The target was an HTH crp-type domain-containing protein from Bacillota.

Target sequence: MTDKSIQLFGSKEYHFLNWLKSQEQKTSRGTTINFSQEEIAAEYGSSPATVNKWLQALQSVGCVEQKKKGSYRVTKTGDAVIAQMGKIEKLIGGNKNG

Starting binder: GDRQLRRQVRRYNRMLDRALKEYARLYIKTAPPSKKIRRLLSKAHRKLLIIPAKISLLDQAIGDEAKADRLIAEIDAYFAQLDAVYAQIEAAS

Predicted starting complex, target first:
Amino acid sequence: MTDKSIQLFGSKEYHFLNWLKSQEQKTSRGTTINFSQEEIAAEYGSSPATVNKWLQALQSVGCVEQKKKGSYRVTKTGDAVIAQMGKIEKLIGGNKNG
Amino acid sequence: GDRQLRRQVRRYNRMLDRALKEYARLYIKTAPPSKKIRRLLSKAHRKLLIIPAKISLLDQAIGDEAKADRLIAEIDAYFAQLDAVYAQIEAAS
């Protein structure tokens, strides 16, 4: 039970969160992701059940919020996680390759 | 108040920056990792992603002292757990 939150912040959830961020569309009211879970699954290349699981997990930790059905947003918290993953990759990738 | 919360968030962000650099040092020092070290590095990596999420939530907790207190306790615990994981990597390397 306690391990589910830890598992959900593995590389798969991070890649999905990063992809969601890339799909945001800017509007006069802010940025949104205007896709149903089925549309997200089709575009990302995964099953709707898997997308549902990832979205629920990301919402539970505060990285994604659902405005209404078919409308999602990566939160400020989600942006912080994405930035952190980028920092980690720079530090270990640059040094490892150097 | 509000000013105290901002100071705490800045302090946590500095701690996180140091924790990131320590992760990178241990990752490089232990490459290629044993099975035990690989598992410990994975555990540290997950903490490094959870902590910035909790700091972000703390920064958003303006005016909610009970929520801020809970988040502070959680962040302190995650840093302590991360330090313990780093110590285990050092001992095993």

Every structure and binding outcome described here was predicted by computation, and none was measured.

## Tyr27Ser/Gln60Glu

The starting binder served as the template, the design to beat, and against it Tyr27Ser/Gln60Glu was expected to reduce affinity. Tyr27, in binder helix 1, had rested on target Ile92, while Gln60, in helix 2, had hydrogen-bonded to target Thr77. The variant could not be placed reliably, so either the lost ring or the added charge may have been responsible.

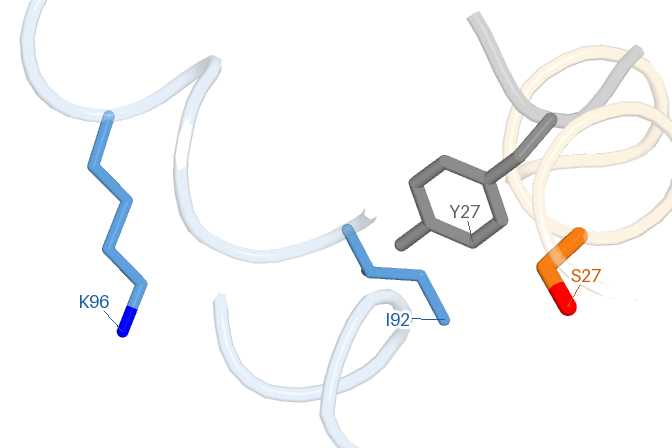
Tyr27Ser, with the old side chain in gray, the new one in orange and target Ile92 and Lys96 in blue. Each close-up shows one of several predicted models, with close polar atoms joined by dashes; the description keeps to bonds found in a majority of the models.

## Leu57Gln

Leu57Gln left predicted affinity essentially unchanged and was not kept. The leucine, in binder helix 2, had only grazed target Val61 and Thr77, whereas glutamine hydrogen-bonded to the backbone of that valine. The new bond may simply have repaid the cost of taking an amide away from water.

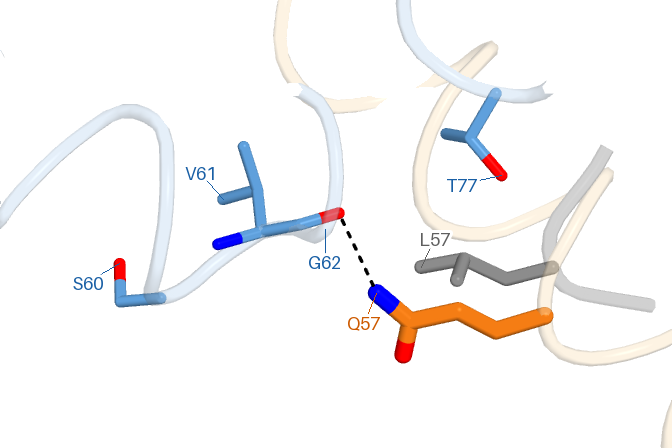
Leu57Gln beside target Ser60, Val61, Gly62 and Thr77.

## Tyr27Met/Ala53Asn

A large reduction in affinity was expected from Tyr27Met/Ala53Asn. A flexible chain replaced the ring that had met target Ile92, and in binder helix 2 a larger, polar amide replaced a methyl at the edge of target Thr77 and Val81. Either swap could have spoiled the fit, but there was no trustworthy arrangement of the complex to inspect.

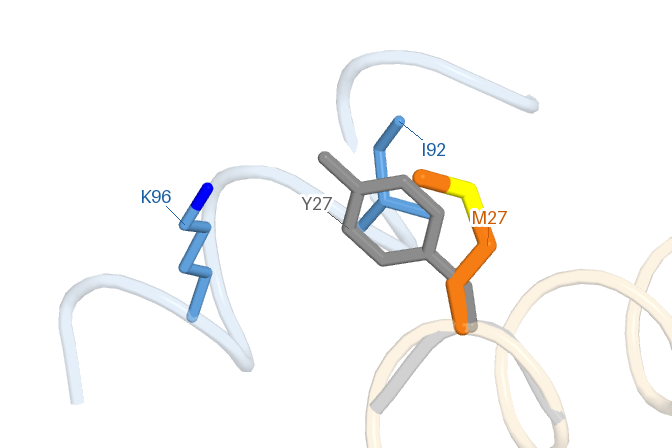
Tyr27Met, laid onto the template's pose, near target Ile92 and Lys96.

## His45Glu/Arg46Leu

The neighbouring helix 2 swaps His45Glu/Arg46Leu were expected to reduce affinity. Binder His45 had leaned against target Met85, but glutamate only skimmed target Leu8, Phe9 and Ser11. Binder Arg46 had lacked a regular partner, and leucine just reached target Ile6. Trading a packed ring for glancing contacts was a plausible cost, as was the shift toward negative charge.

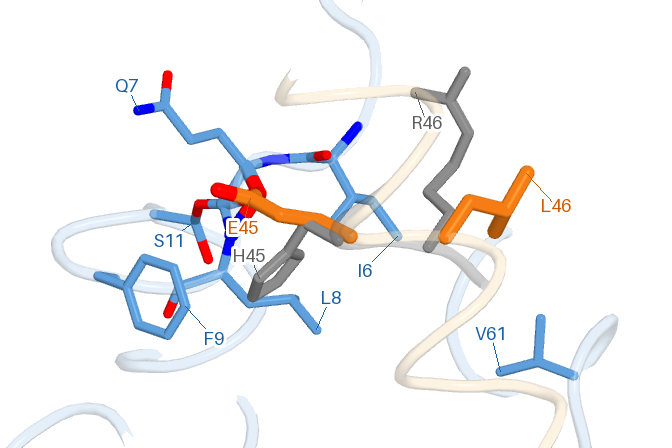
His45Glu/Arg46Leu, with the old binder laid onto the new pose, near target Ile6, Leu8, Phe9 and Ser11.

## Arg46Phe/Leu49Asp

With Arg46Phe/Leu49Asp, affinity was expected to fall steeply. Leu49, in binder helix 2, had lain against target Met85, and a carboxylate is costly to bury on such a nonpolar surface. That made aspartate the likelier cause, since binder Arg46 had no stable contact to lose. Still, the swaps came together, and the variant's binding mode remained unresolved.

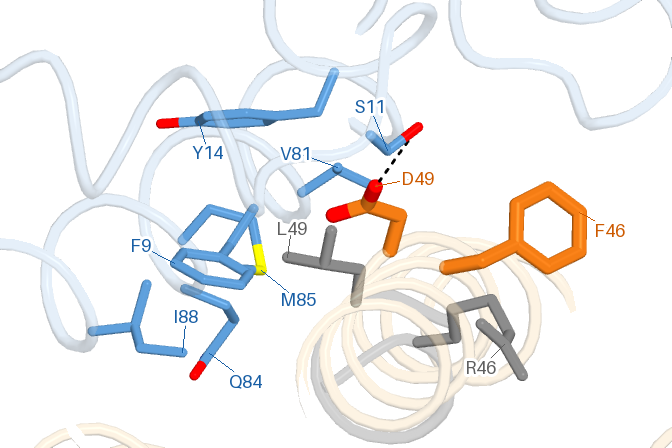
Arg46Phe/Leu49Asp with target Phe9, Tyr14, Val81 and Met85 among the surrounding residues.

## Leu20Trp/Tyr27His

Leu20Trp/Tyr27His was expected to reduce affinity greatly. In binder helix 1, Leu20 had nestled among target Gln84, Lys87 and Ile88, where tryptophan may have been too bulky. Histidine offered target Ile92 a smaller, more polar ring than tyrosine had. The model settled on no dependable placement that could test either idea.

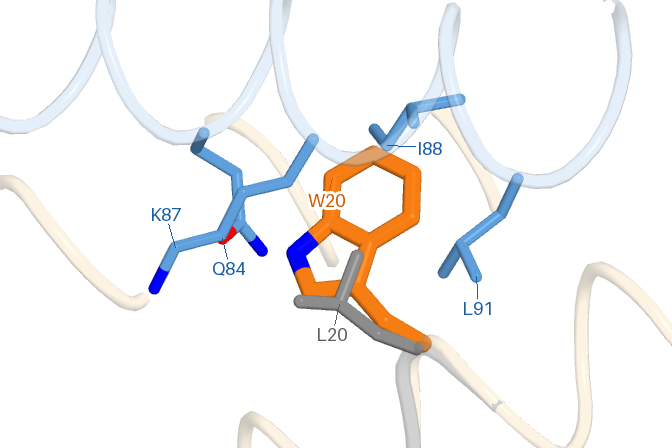
Leu20Trp, superposed on the template's pose, with target Gln84, Lys87, Ile88 and Leu91.

## Lys21Arg/Leu48Val

No appreciable change in affinity was expected from Lys21Arg/Leu48Val, and the template stayed. In binder helix 1, arginine brushed target Leu91 just as lysine had. In helix 2, valine sat against target Gln84 and Ile88, where leucine had hardly reached the isoleucine. However, binder His45 lost its contact with target Met85, so gain and loss may have cancelled.

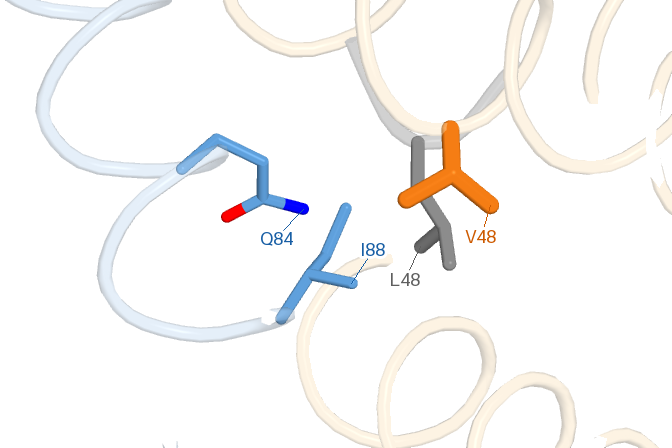
Leu48Val opposite target Gln84 and Ile88.

## Leu20Tyr/Leu48His

For Leu20Tyr/Leu48His, the prediction was reduced affinity. Tyrosine retained the leucine's contacts with target Gln84, Lys87 and Ile88 and added Leu91. Histidine firmed up the marginal contact with target Ile88 and hydrogen-bonded to target Gln84. These richer contacts did not explain the loss, though burying polar groups in place of leucines may have carried a cost.

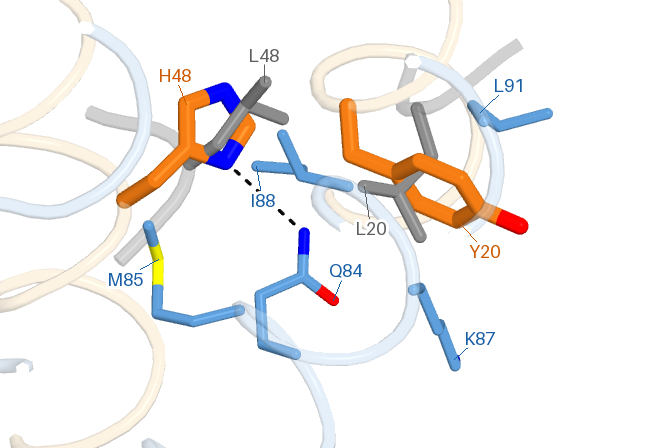
Leu20Tyr/Leu48His against target Gln84, Met85, Lys87, Ile88 and Leu91.

## Tyr27Ile/Gln60Ser

Together, Tyr27Ile/Gln60Ser were expected to reduce affinity sharply. Isoleucine was hydrophobic but lacked the reach and flat face that tyrosine had presented to target Ile92, and serine was probably too short to inherit glutamine's hydrogen bond to target Thr77. Both readings were tentative because the variant's position on the target was uncertain.

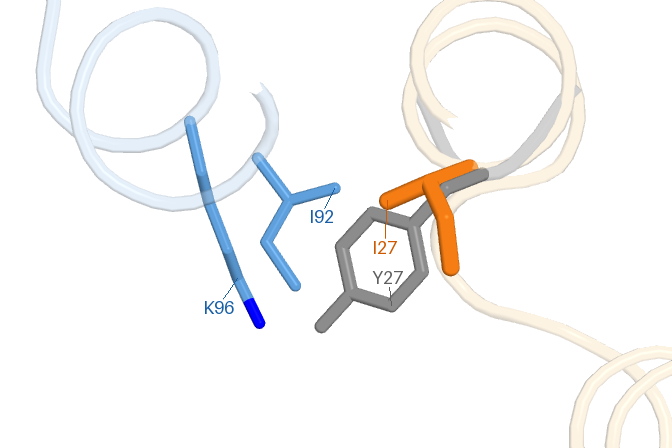
Tyr27Ile, overlaid on the template's pose, beside target Ile92 and Lys96.

## Leu16Gln/Tyr23Thr

Much lower affinity was expected for Leu16Gln/Tyr23Thr. On binder helix 1, Leu16 had contacted target Gln84, and Tyr23 had spanned target Ile88 and Ile92. No convincing complex emerged for the variant. Both swaps stripped nonpolar surface from the same helical face, which probably left it less able to cover the opposing target helix.

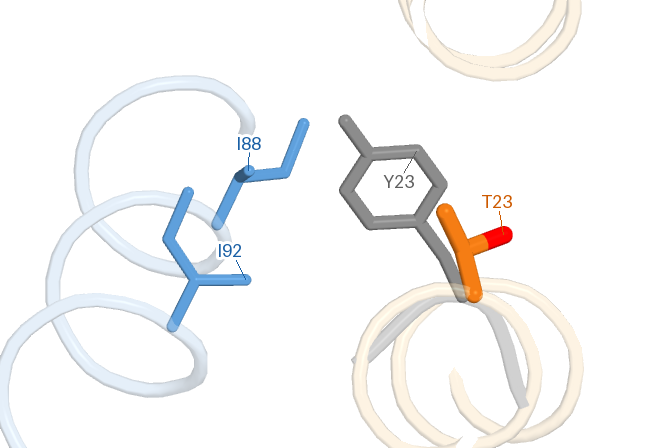
Tyr23Thr, laid onto the template's pose, with target Ile88 and Ile92.

## Leu49Phe/Gln81Glu

Leu49Phe/Gln81Glu was expected to enhance affinity greatly, and this variant became the template. Where leucine had rested on target Met85, phenylalanine reached target Glu13, Tyr14, Leu58 and Val81. Its broad, rigid ring apparently filled a largely hydrophobic pocket between target helices, and binder His45 also gained contact with target Phe9. Binder position 81, in helix 3, had no persistent partner before or after. The contacts therefore pointed to phenylalanine, although no variant separated the two swaps.

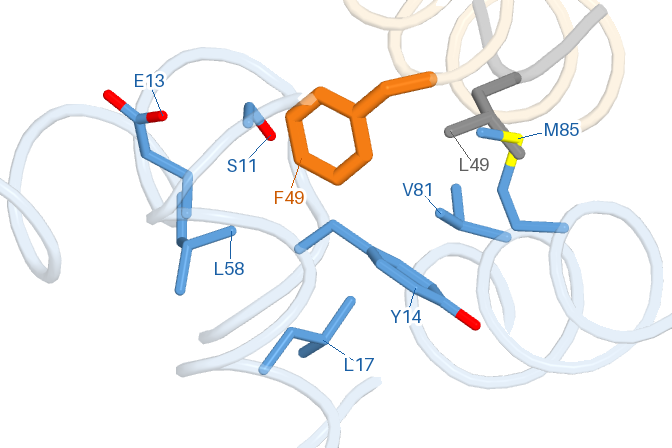
Leu49Phe among target Glu13, Tyr14, Leu17, Leu58, Val81 and Met85.

## Leu16Ala/Tyr27Arg

Against the new template, Leu16Ala/Tyr27Arg was expected to reduce affinity severely. Alanine kept only a trace of leucine's contact with target Gln84. Binder Tyr27 had lain against target Leu8 and Ile92 in this template; arginine met target Ile6, Phe9 and Ile92 and hydrogen-bonded to the Ile6 backbone. Meanwhile, binder His45 lost target Phe9. The new bond apparently could not offset the lost packing or a charge among hydrophobic side chains.

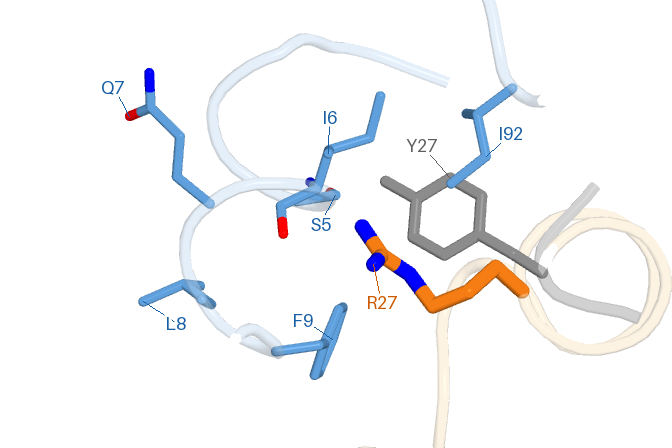
Tyr27Arg near target Ile6, Leu8, Phe9 and Ile92.

## Ile28Lys

Affinity was expected to hold steady with Ile28Lys, which was not carried forward. In binder helix 1, isoleucine had touched target Asn95, while lysine lay along target Ile92 and hydrogen-bonded to the backbone of target Leu91. Binder Pro33 and Arg38 picked up target Phe9, but binder Leu20 let go of target Gln84. The contacts seemed to have been redistributed without net benefit.

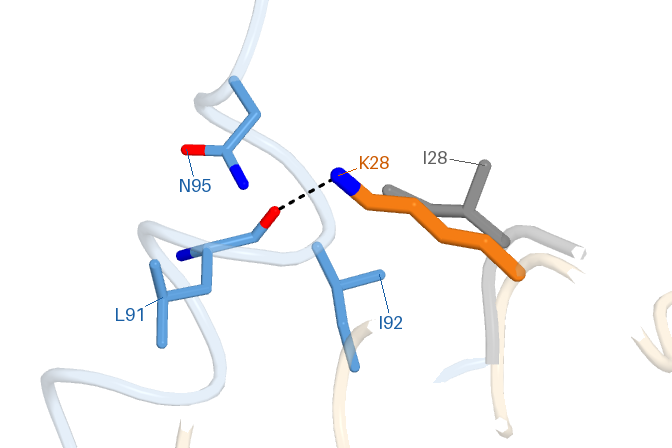
Ile28Lys beside target Leu91, Ile92 and Asn95.

## Ser42Arg

Ser42Arg made little difference to expected affinity, so the template kept its serine. That residue, in binder helix 2, had no consistent partner, and even the much longer arginine only flicked past target Gln7, Leu8 and Gly10. It probably remained mobile and mostly in water.

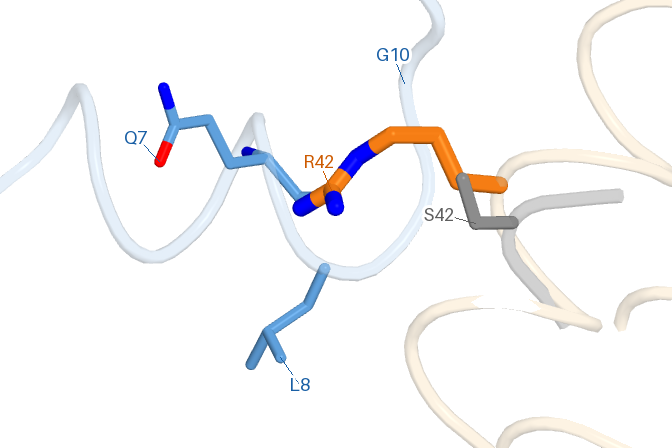
Ser42Arg near target Gln7, Leu8 and Gly10.

## Pro52Ala

The single swap Pro52Ala was expected to enhance affinity, and it joined Leu49Phe/Gln81Glu in the template. Proline and alanine both sat against target Val81 and Gln84, so new partners could not account for the gain. The backbone offered a likelier reason: proline lacks the amide hydrogen needed for helical hydrogen bonding, whereas alanine favors a helix. The swap may have steadied binder helix 2 while keeping the side chain small.

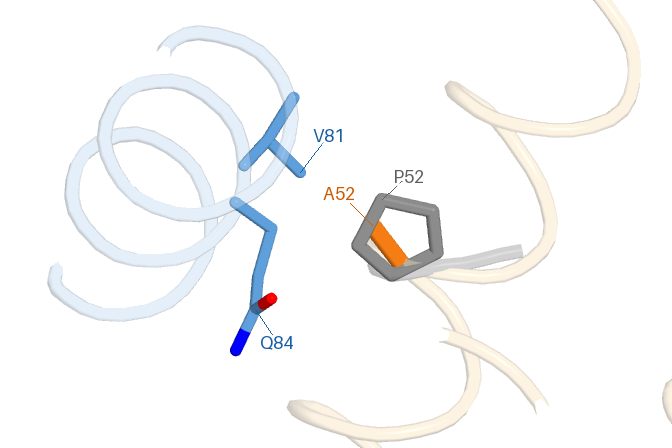
Pro52Ala facing target Val81 and Gln84.

## Ala24Gly/Leu48Phe

A reduction in affinity was expected from Ala24Gly/Leu48Phe. Binder Ala24 had set its methyl against target Leu91, while glycine made only faint contact with target Ile92 and may have loosened helix 1. Phenylalanine kept leucine's contact with target Met85 and added Ile88. Whether that ring helped too little or was itself a burden could not be told from the pair.

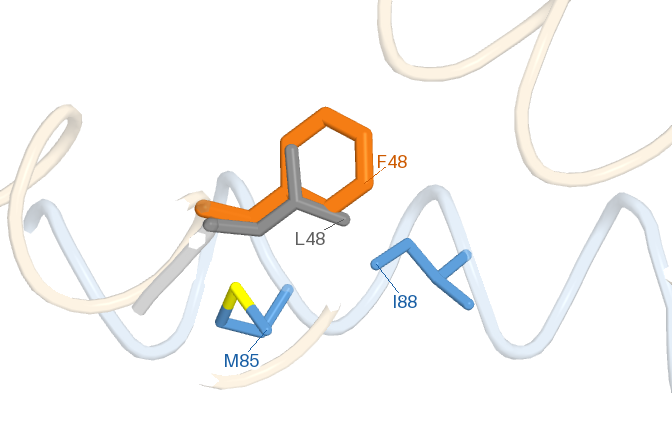
Leu48Phe beside target Met85 and Ile88.

## Arg46Glu/Ser56Val

Arg46Glu/Ser56Val was expected to reduce affinity. Glutamate preserved the contact that binder Arg46 now made with target Ser11, but brought a negative charge close to target Glu13. Farther along binder helix 2, valine still touched target Thr77 but could not form serine's hydrogen bond to it. Elsewhere, binder Tyr23 gained a hydrogen bond to the backbone of target Phe9, and binder Leu57 settled against target Val61. Repulsion, the missing bond or both presumably outweighed those gains.

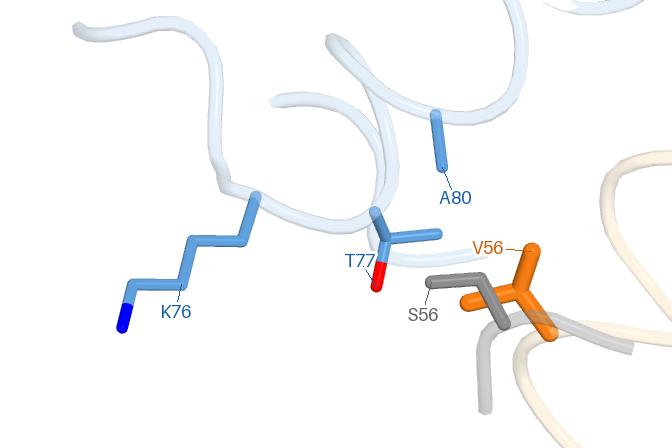
Ser56Val with target Lys76, Thr77 and Ala80.

## What the target wanted

The best design carried Leu49Phe/Pro52Ala/Gln81Glu and was expected to have far higher affinity than the starting binder, with a confidently modelled interface.

Final binder: GDRQLRRQVRRYNRMLDRALKEYARLYIKTAPPSKKIRRLLSKAHRKLFIIAAKISLLDQAIGDEAKADRLIAEIDAYFAELDAVYAQIEAAS

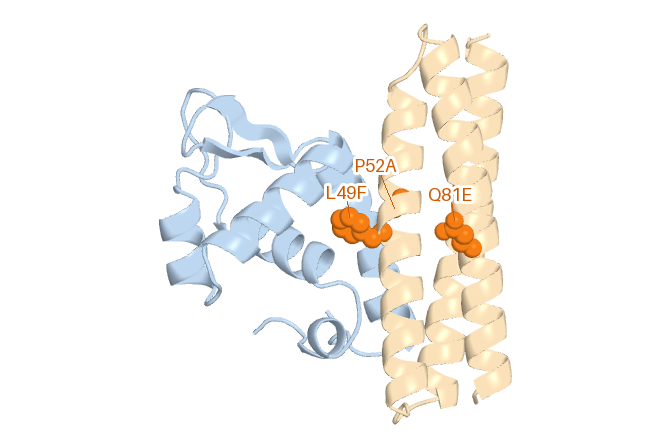
The final complex, with the target in pale blue, the binder in pale orange and the Leu49Phe/Pro52Ala/Gln81Glu side chains as orange spheres.

The predictions favored an aromatic anchor on binder helix 2, where Phe49 ended up among target Glu13, Tyr14, Leu17, Leu58, Val81 and Met85. They also favored a small, helix-forming residue at binder position 52, the only gain traced to a single swap. Nearby, binder His45 met target Phe9, Gly10, Tyr14 and Met85 and hydrogen-bonded to the Ser11 backbone. Binder Arg46, Leu48 and Ala53 touched target Ser11, Met85 and Val61, respectively. Beyond them, the favored side chains were polar, with binder Ser56 and Gln60 hydrogen-bonding to target Thr77.

On binder helix 1, the predictions favored keeping the hydrophobic face: Leu16 and Leu20 along target Gln84 to Ile88, Tyr23 on target Ile88, Ala24 on target Leu91, and Tyr27 against target Phe9 and Ile92.

They argued against replacing binder Tyr27, trimming that face, enlarging position 20, placing acids at binder positions 45, 46 or 49, or giving up the bonds to target Thr77, though each warning came from paired swaps. Extra hydrogen bonds at the rim brought no predicted gain. The models preferred a filled hydrophobic pocket, with the surrounding packing and polar contacts intact.